# Substitutions in a nanobody against a HEPN domain protein

The target is a Cthe-2314-like HEPN domain-containing protein from Enterobacteriaceae.

Target sequence: MIKVSEGSEGIQITYREDYARDVFSRAVSLQNAYDTLNLSMEYLKRNTFIPSTFEFEKHYQYHLEHFYLSLFGLIDRCYSLVGKSIMLPDSVIDKIGNIQIIEKRLAENQHYFKLLDALRTLKSNQEGLRNTRNAIAHKNGVTNAHIEALDILGIALDYKSYFPEGFDFDKAEEIIRNGLSARTEKELELIRNTLVLDIENIFNNLEFIYNEVGNIELMDEIKYEY

Starting nanobody, numbered sequentially along its chain: QVQLQESGGGLVQPGGSLRLSCAASGRTSSISAMSWFRQAPGKEREFVATANRFNGLTFYADSVQGRFTVSRDNAKNTVYLQMNSLKPEDTAVYYCAILLSGSPGLEYNYWGQGTQVTVSS

The two are predicted to dock like this:
Amino acid sequence: MIKVSEGSEGIQITYREDYARDVFSRAVSLQNAYDTLNLSMEYLKRNTFIPSTFEFEKHYQYHLEHFYLSLFGLIDRCYSLVGKSIMLPDSVIDKIGNIQIIEKRLAENQHYFKLLDALRTLKSNQEGLRNTRNAIAHKNGVTNAHIEALDILGIALDYKSYFPEGFDFDKAEEIIRNGLSARTEKELELIRNTLVLDIENIFNNLEFIYNEVGNIELMDEIKYEY
Amino acid sequence: QVQLQESGGGLVQPGGSLRLSCAASGRTSSISAMSWFRQAPGKEREFVATANRFNGLTFYADSVQGRFTVSRDNAKNTVYLQMNSLKPEDTAVYYCAILLSGSPGLEYNYWGQGTQVTVSS
């Protein structure tokens, strides 16, 4: 079992205490990403935003992109926590492409096969979001049919004369916004629920590592000068 | 902005069991970890166990591993410490502590008043 301690400033911290502090710190960082994801969901459930020079759909897209960025960051932090737990150096854990390195290290030890499977399950369950990641990074951002309909409606206001007389643009917008809210609740809640189960499966498979670290082969005393 | 109330302490014979509870109230939405510490007379406060938001993400001191189980009910903002196979050296005041999300340096933000656990033959 990993000890969590505050350690003395600049004097001495055992290797086990340093490891425990680093692992706990990464676990807290992962939980921060989950908080940010939940905050994004709170915004996405709204049918209005603060007054702005930007239209509703731009605000909505902004928060939707932050939901997905938080989700991808959370997945990365799951990998980082596992990498630290198996004692990989920070230079490896914090490196671009660390996912493949961490998976390779886990695949080299039969004791880690369940943990590797848990990580791959997390990644696989979110595989359908690869197009979303690409859209955020390289294209016009994340979108869906309701956001596109709001964009089209906004353009159509400039061309009212092409529409039937008496077309109710305000009612059309209200219908699309309500559909977007319902879509958000259904789709994003499913993503979050699946994510939580996959993360908990990873953590259940980390416990055995922490029990083994309690019998550490490392030196009994390591001095850190700060 | 967060208040903590521990309960469940008491006197128990060696080998016995106790279950501690700590309920958090106030602004609880940003709680990252709910942890147990203990302080025996004449000794420094020491870490016992931590329950994080996710099931399975728990940490224990070596001295209580296998005997104590920490759990958390997020809906009730309550952390529990099930203490089994109690020993005289477990005698201490047990404190609940809260770590908020984003807190720098793993500094615990709120502490309870403590509950006494006494293990004597």

All structures and outcomes here are computed predictions, untested by experiment.

## Gly56Leu + Ser101Val

Q: How does the nanobody fare with Gly56Leu in CDR2 and Ser101Val in CDR3?

A: It scores far below the starting design. Gly56 only grazes target Phe203 and Asn204, while the binder's Ser101 hydrogen-bonds to target Asp35. The variant has no reliable pose, so the cause is an inference: valine lacks serine's hydroxyl, and leucine may strain a loop suited to glycine.

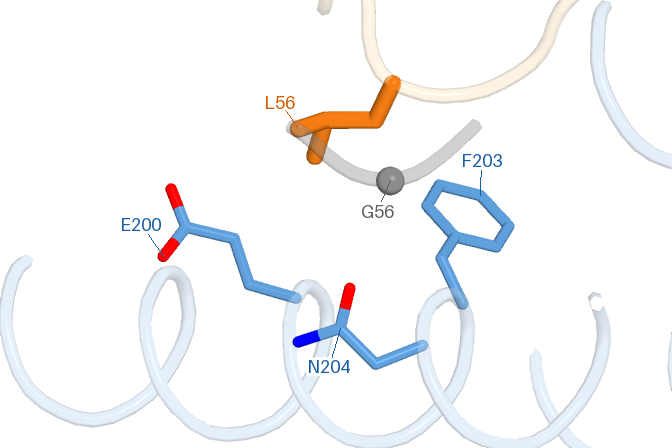
Gly56Leu near target Glu200, Phe203 and Asn204, with the old residue gray, the new one orange and the target's residues blue. In every panel, a dashed line is a polar contact in that particular model; the text counts only contacts that most of the models share.

## Phe54Leu + Leu57Met

Q: What follows from two hydrophobic swaps in CDR2, Phe54Leu + Leu57Met?

A: The modelled interaction gets much weaker than the starting one. Phe54 lies against target Leu30, Gln31, Tyr34, Val196, Ile199, Glu200 and Phe203, and binder Leu57 meets target Ala27 and Phe203. The new contacts are uncertain, but leucine may be too small for the ring's largely hydrophobic site.

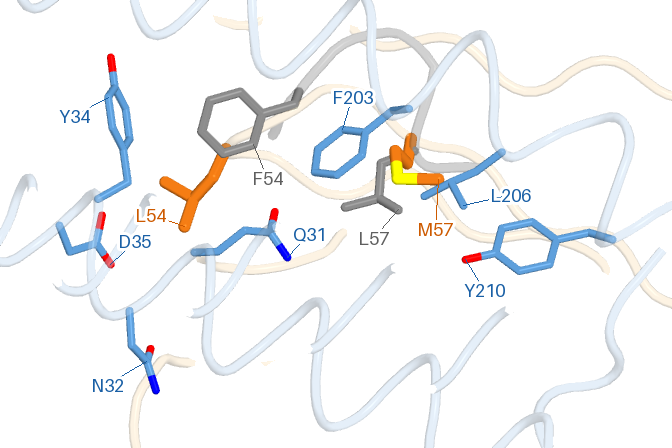
Phe54Leu + Leu57Met laid onto the earlier pose, near target Gln31, Tyr34, Phe203 and Leu206.

## Asn52Gln + Arg53Asn

Q: What does Asn52Gln + Arg53Asn do in CDR2?

A: It is predicted to diminish binding sharply from the start. Both original residues hydrogen-bond to target Gln31, and Arg53 also rests on target Tyr34 and forms a salt bridge with target Asp35. No dependable pose emerges. A short, neutral asparagine cannot keep that bridge, which may contribute.

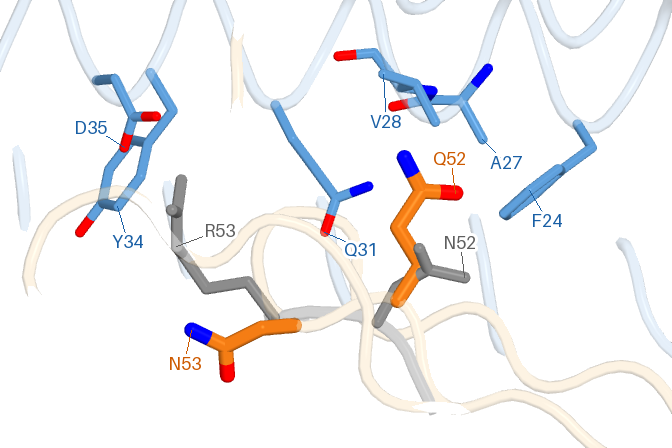
Asn52Gln + Arg53Asn laid onto the earlier pose, near target Gln31, Tyr34 and Asp35.

## Asn52Ser + Leu106Met

Q: How does Asn52Ser in CDR2 perform alongside Leu106Met in CDR3?

A: This variant scores below the start. Asn52 bonds to target Gln31, and binder Leu106 covers target Phe24, Ser25 and Val28. Serine may fall short of its partner, or flexible methionine may fit less snugly, but the pose is too uncertain to tell.

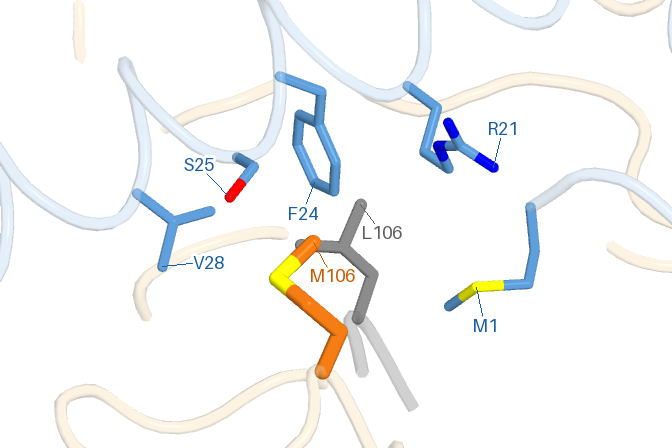
Leu106Met near target Phe24, Ser25 and Val28.

## Arg53Lys + Asn55Asp

Q: What is the effect of Arg53Lys + Asn55Asp in CDR2?

A: Relative to the start, the modelled interaction gets far weaker, leaving no trustworthy pose. Asn55 touches target Glu200 and makes a backbone hydrogen bond with it, so aspartate could bring like charges together. Lysine stays positive but may not reproduce arginine's fit against target Tyr34 and Asp35.

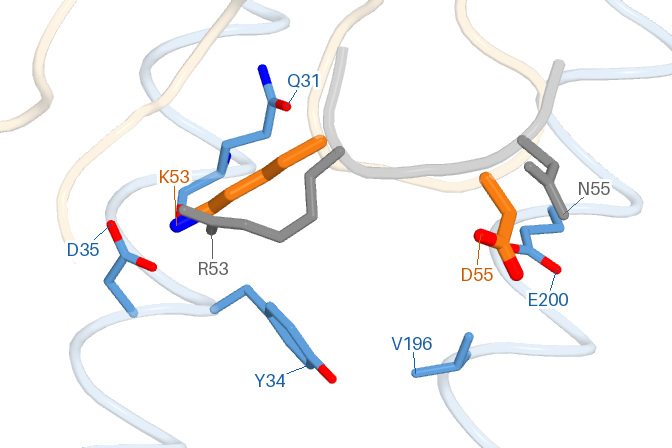
Arg53Lys + Asn55Asp laid onto the earlier pose, near target Tyr34, Asp35 and Glu200.

## Ser101Pro + Gly102Ser

Q: How does the design respond to Ser101Pro + Gly102Ser in CDR3?

A: It scores far below the start and cannot be placed reliably. Originally, Ser101 hydrogen-bonds to target Asp35, and binder Gly102 makes a backbone bond with target Asn32. Proline removes the hydroxyl, and both substitutions restrict the backbone, possibly disrupting these bonds.

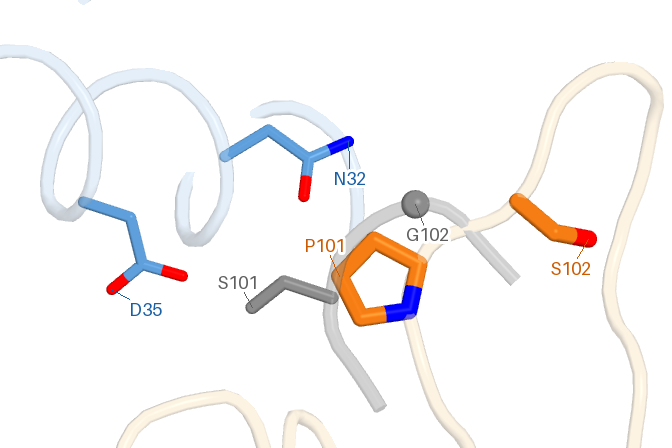
Ser101Pro + Gly102Ser beside target Asn32 and Asp35.

## Phe54Tyr + Tyr108Phe

Q: What if Phe54Tyr adds a hydroxyl to CDR2 while Tyr108Phe removes one from CDR3?

A: The pair is predicted to diminish binding greatly from the start, and its contacts are unresolved. Tyr108 only brushes target Phe24, whereas binder Phe54 is extensively engaged. Position 54 is therefore the likelier cause, though this variant cannot separate them.

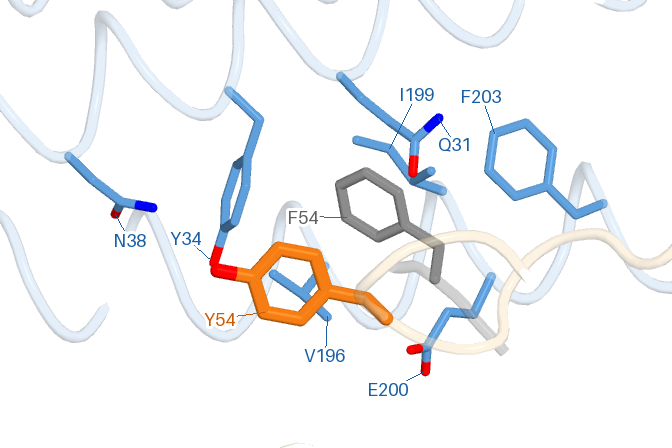
Phe54Tyr laid onto the earlier pose, near target Tyr34, Val196, Ile199 and Phe203.

## Ser32Lys + Leu106Gly

Q: What comes of combining Ser32Lys in CDR1 with Leu106Gly in CDR3?

A: The modelled interaction gets much weaker than at the start. No clear pose is available, but lysine may be too long to replace serine's hydrogen bond to target Gln31. Glycine, meanwhile, has no side chain to cover target Phe24, Ser25 and Val28.

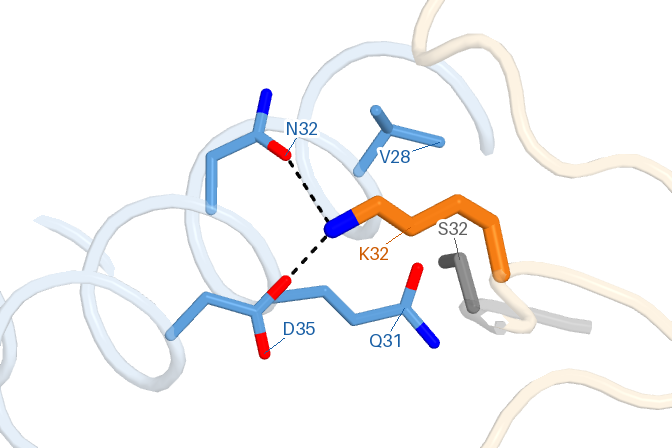
Ser32Lys near target Val28, Gln31, Asn32 and Asp35.

## Ser32Asp

Q: How does Ser32Asp fare alone in CDR1?

A: It scores far below the start, with no convincing pose. Aspartate may disturb serine's hydrogen bond to target Gln31 or be repelled by nearby target Asp35. Together with the lysine variant, this suggests a preference for something small and neutral.

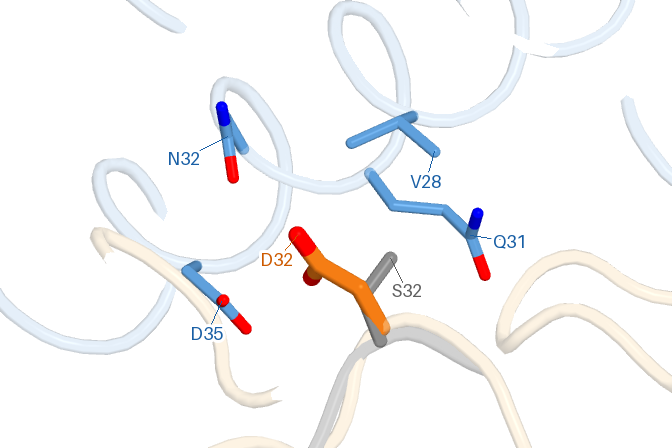
Ser32Asp laid onto the earlier pose, near target Gln31, Asn32 and Asp35.

## Asn55Lys

Q: How does Asn55Lys fare alone in CDR2?

A: It is predicted to boost binding over the start and becomes the best design so far. Lysine keeps asparagine's packing and backbone hydrogen bond with target Glu200. Elsewhere, binder Ser32 and Ser101 settle against target Gln31 and Asn32, respectively. A positive charge may suit the neighbouring glutamate, consistent with the earlier Asn55Asp variant, although no salt bridge appears.

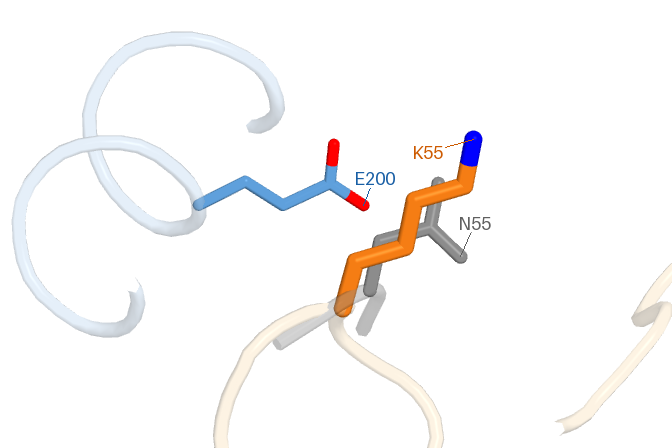
Asn55Lys beside target Glu200.

## Ser101Leu

Q: With Lys55 carried forward, what does Ser101Leu do in CDR3?

A: The modelled interaction gets far weaker, and the pose becomes uncertain. Serine touches target Asn32 and hydrogen-bonds to target Asp35. Leucine, like valine and proline before it, has no hydroxyl, suggesting that this polar spot needs a small hydrogen-bonding side chain.

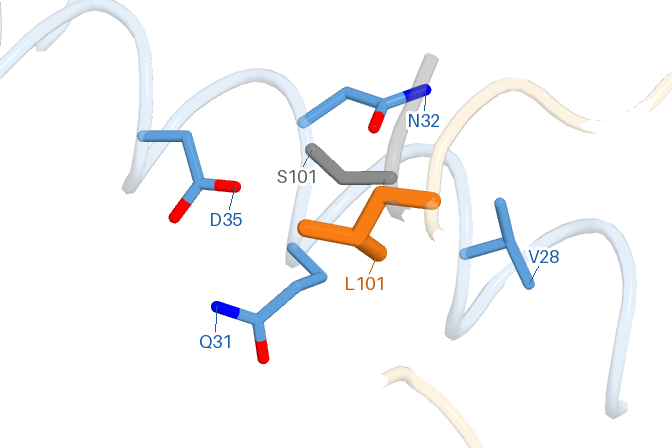
Ser101Leu near target Val28, Gln31, Asn32 and Asp35.

## Phe54Tyr

Q: What happens when Phe54Tyr alone is added to the Lys55 design?

A: The variant scores far below that design, so this CDR2 substitution is enough for a large predicted loss. Tyrosine's contacts cannot be assigned, but its hydroxyl may lack room or a partner among target Leu30, Val196, Ile199 and Phe203, where phenylalanine sits.

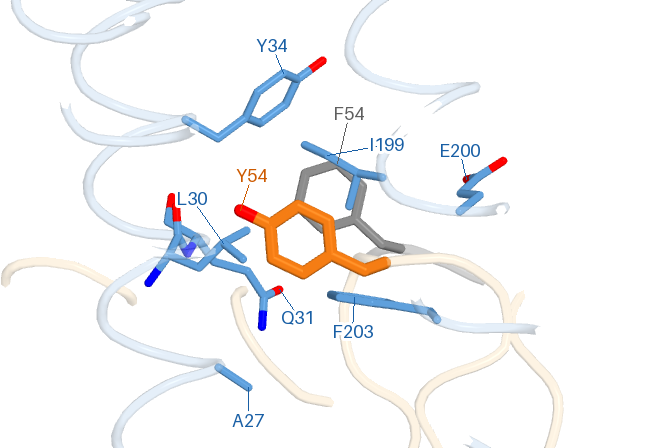
Phe54Tyr laid onto the earlier pose, near target Leu30, Tyr34, Ile199 and Phe203.

## Ser30His + Asn52Ile

Q: What happens when Ser30His in CDR1 and Asn52Ile in CDR2 join Lys55?

A: The modelled interaction gets much stronger, and both substitutions carry forward. Ile52 gives up asparagine's hydrogen bond to target Gln31 but still touches it, and now reaches target Phe24 and Phe203. Binder Ser32 and Phe54 gain backbone bonds with target Gln31, while binder Leu99 loses target Phe24. Histidine, like serine, only skims target Asp35. Hydrophobic packing at position 52 is a plausible explanation, but neither substitution is tested alone.

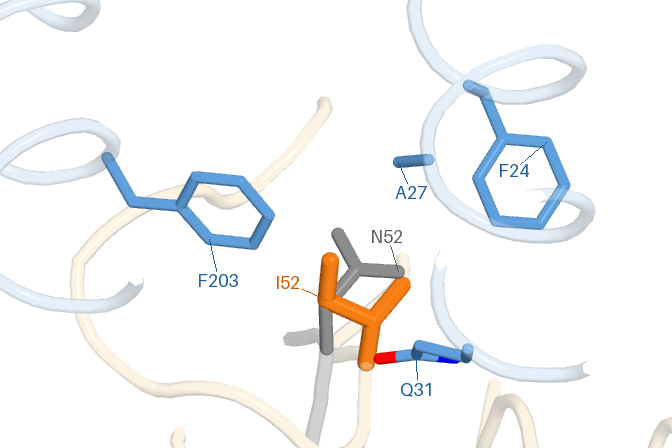
Asn52Ile among target Phe24, Ala27, Gln31 and Phe203.

## Phe59Ile

Q: How does Phe59Ile in CDR2 affect the best design so far?

A: It is predicted to diminish binding and is not kept. Phenylalanine spans target Ala20, Val23 and Phe24, whereas isoleucine reaches only Phe24. Contacts gained elsewhere, including binder Leu57 with target Tyr210, apparently do not make up for the ring's broader coverage.

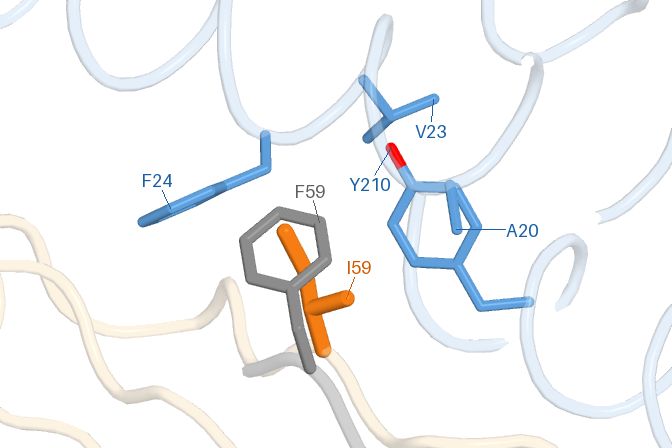
Phe59Ile near target Ala20, Val23, Phe24 and Tyr210.

## Ser29Phe + Ile52Leu

Q: What do Ser29Phe in CDR1 and Ile52Leu in CDR2 do together?

A: The variant scores above the best design so far and replaces it. Position 29 has no lasting target contact before or after. Leu52 keeps target Phe24 but loses Gln31 and Phe203, so local contacts do not explain the gain. A shifted fit may help, as binder His30, Phe47 and Leu57 now rest against target Asp35, Met1 and Glu207, respectively.

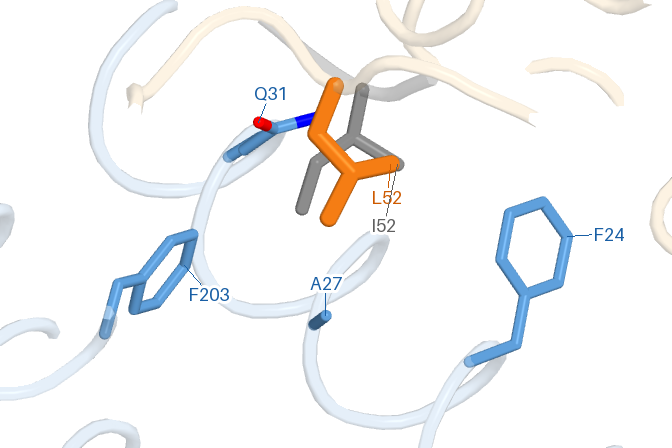
Ile52Leu near target Phe24, Ala27, Gln31 and Phe203.

## Ser29Phe + Ser30His + Asn52Leu + Asn55Lys

The best design overall carries these substitutions, scores far above the start and has a confidently predicted interface.

Final sequence: QVQLQESGGGLVQPGGSLRLSCAASGRTFHISAMSWFRQAPGKEREFVATALRFKGLTFYADSVQGRFTVSRDNAKNTVYLQMNSLKPEDTAVYYCAILLSGSPGLEYNYWGQGTQVTVSS

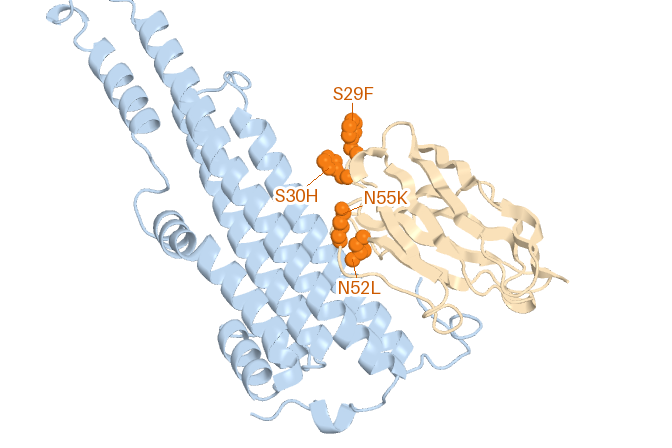
The final complex, with the target pale blue, the binder pale orange and side chains that differ from the start as orange spheres.

On this mostly helical site, the predictions favor hydrophobic packing bordered by polar bonds. The binder's Phe54 fills the patch around target Leu30, Ile199 and Phe203, and its Phe59 and Leu106 cover the area around target Phe24. Leucine or isoleucine appears to suit binder position 52, though each comes with a second substitution.

At the polar edge, they favor the binder's small Ser32, Ser101 and Gly102 facing target Gln31, Asn32 and Asp35, its Arg53 paired with target Asp35, and its Lys55 beside target Glu200.

Single substitutions argue against aspartate at binder position 32, tyrosine at 54, isoleucine at 59 and leucine at 101. Paired ones suggest, less firmly, avoiding a negative charge at 55, a replacement for Arg53, or smaller side chains at 54 and 106.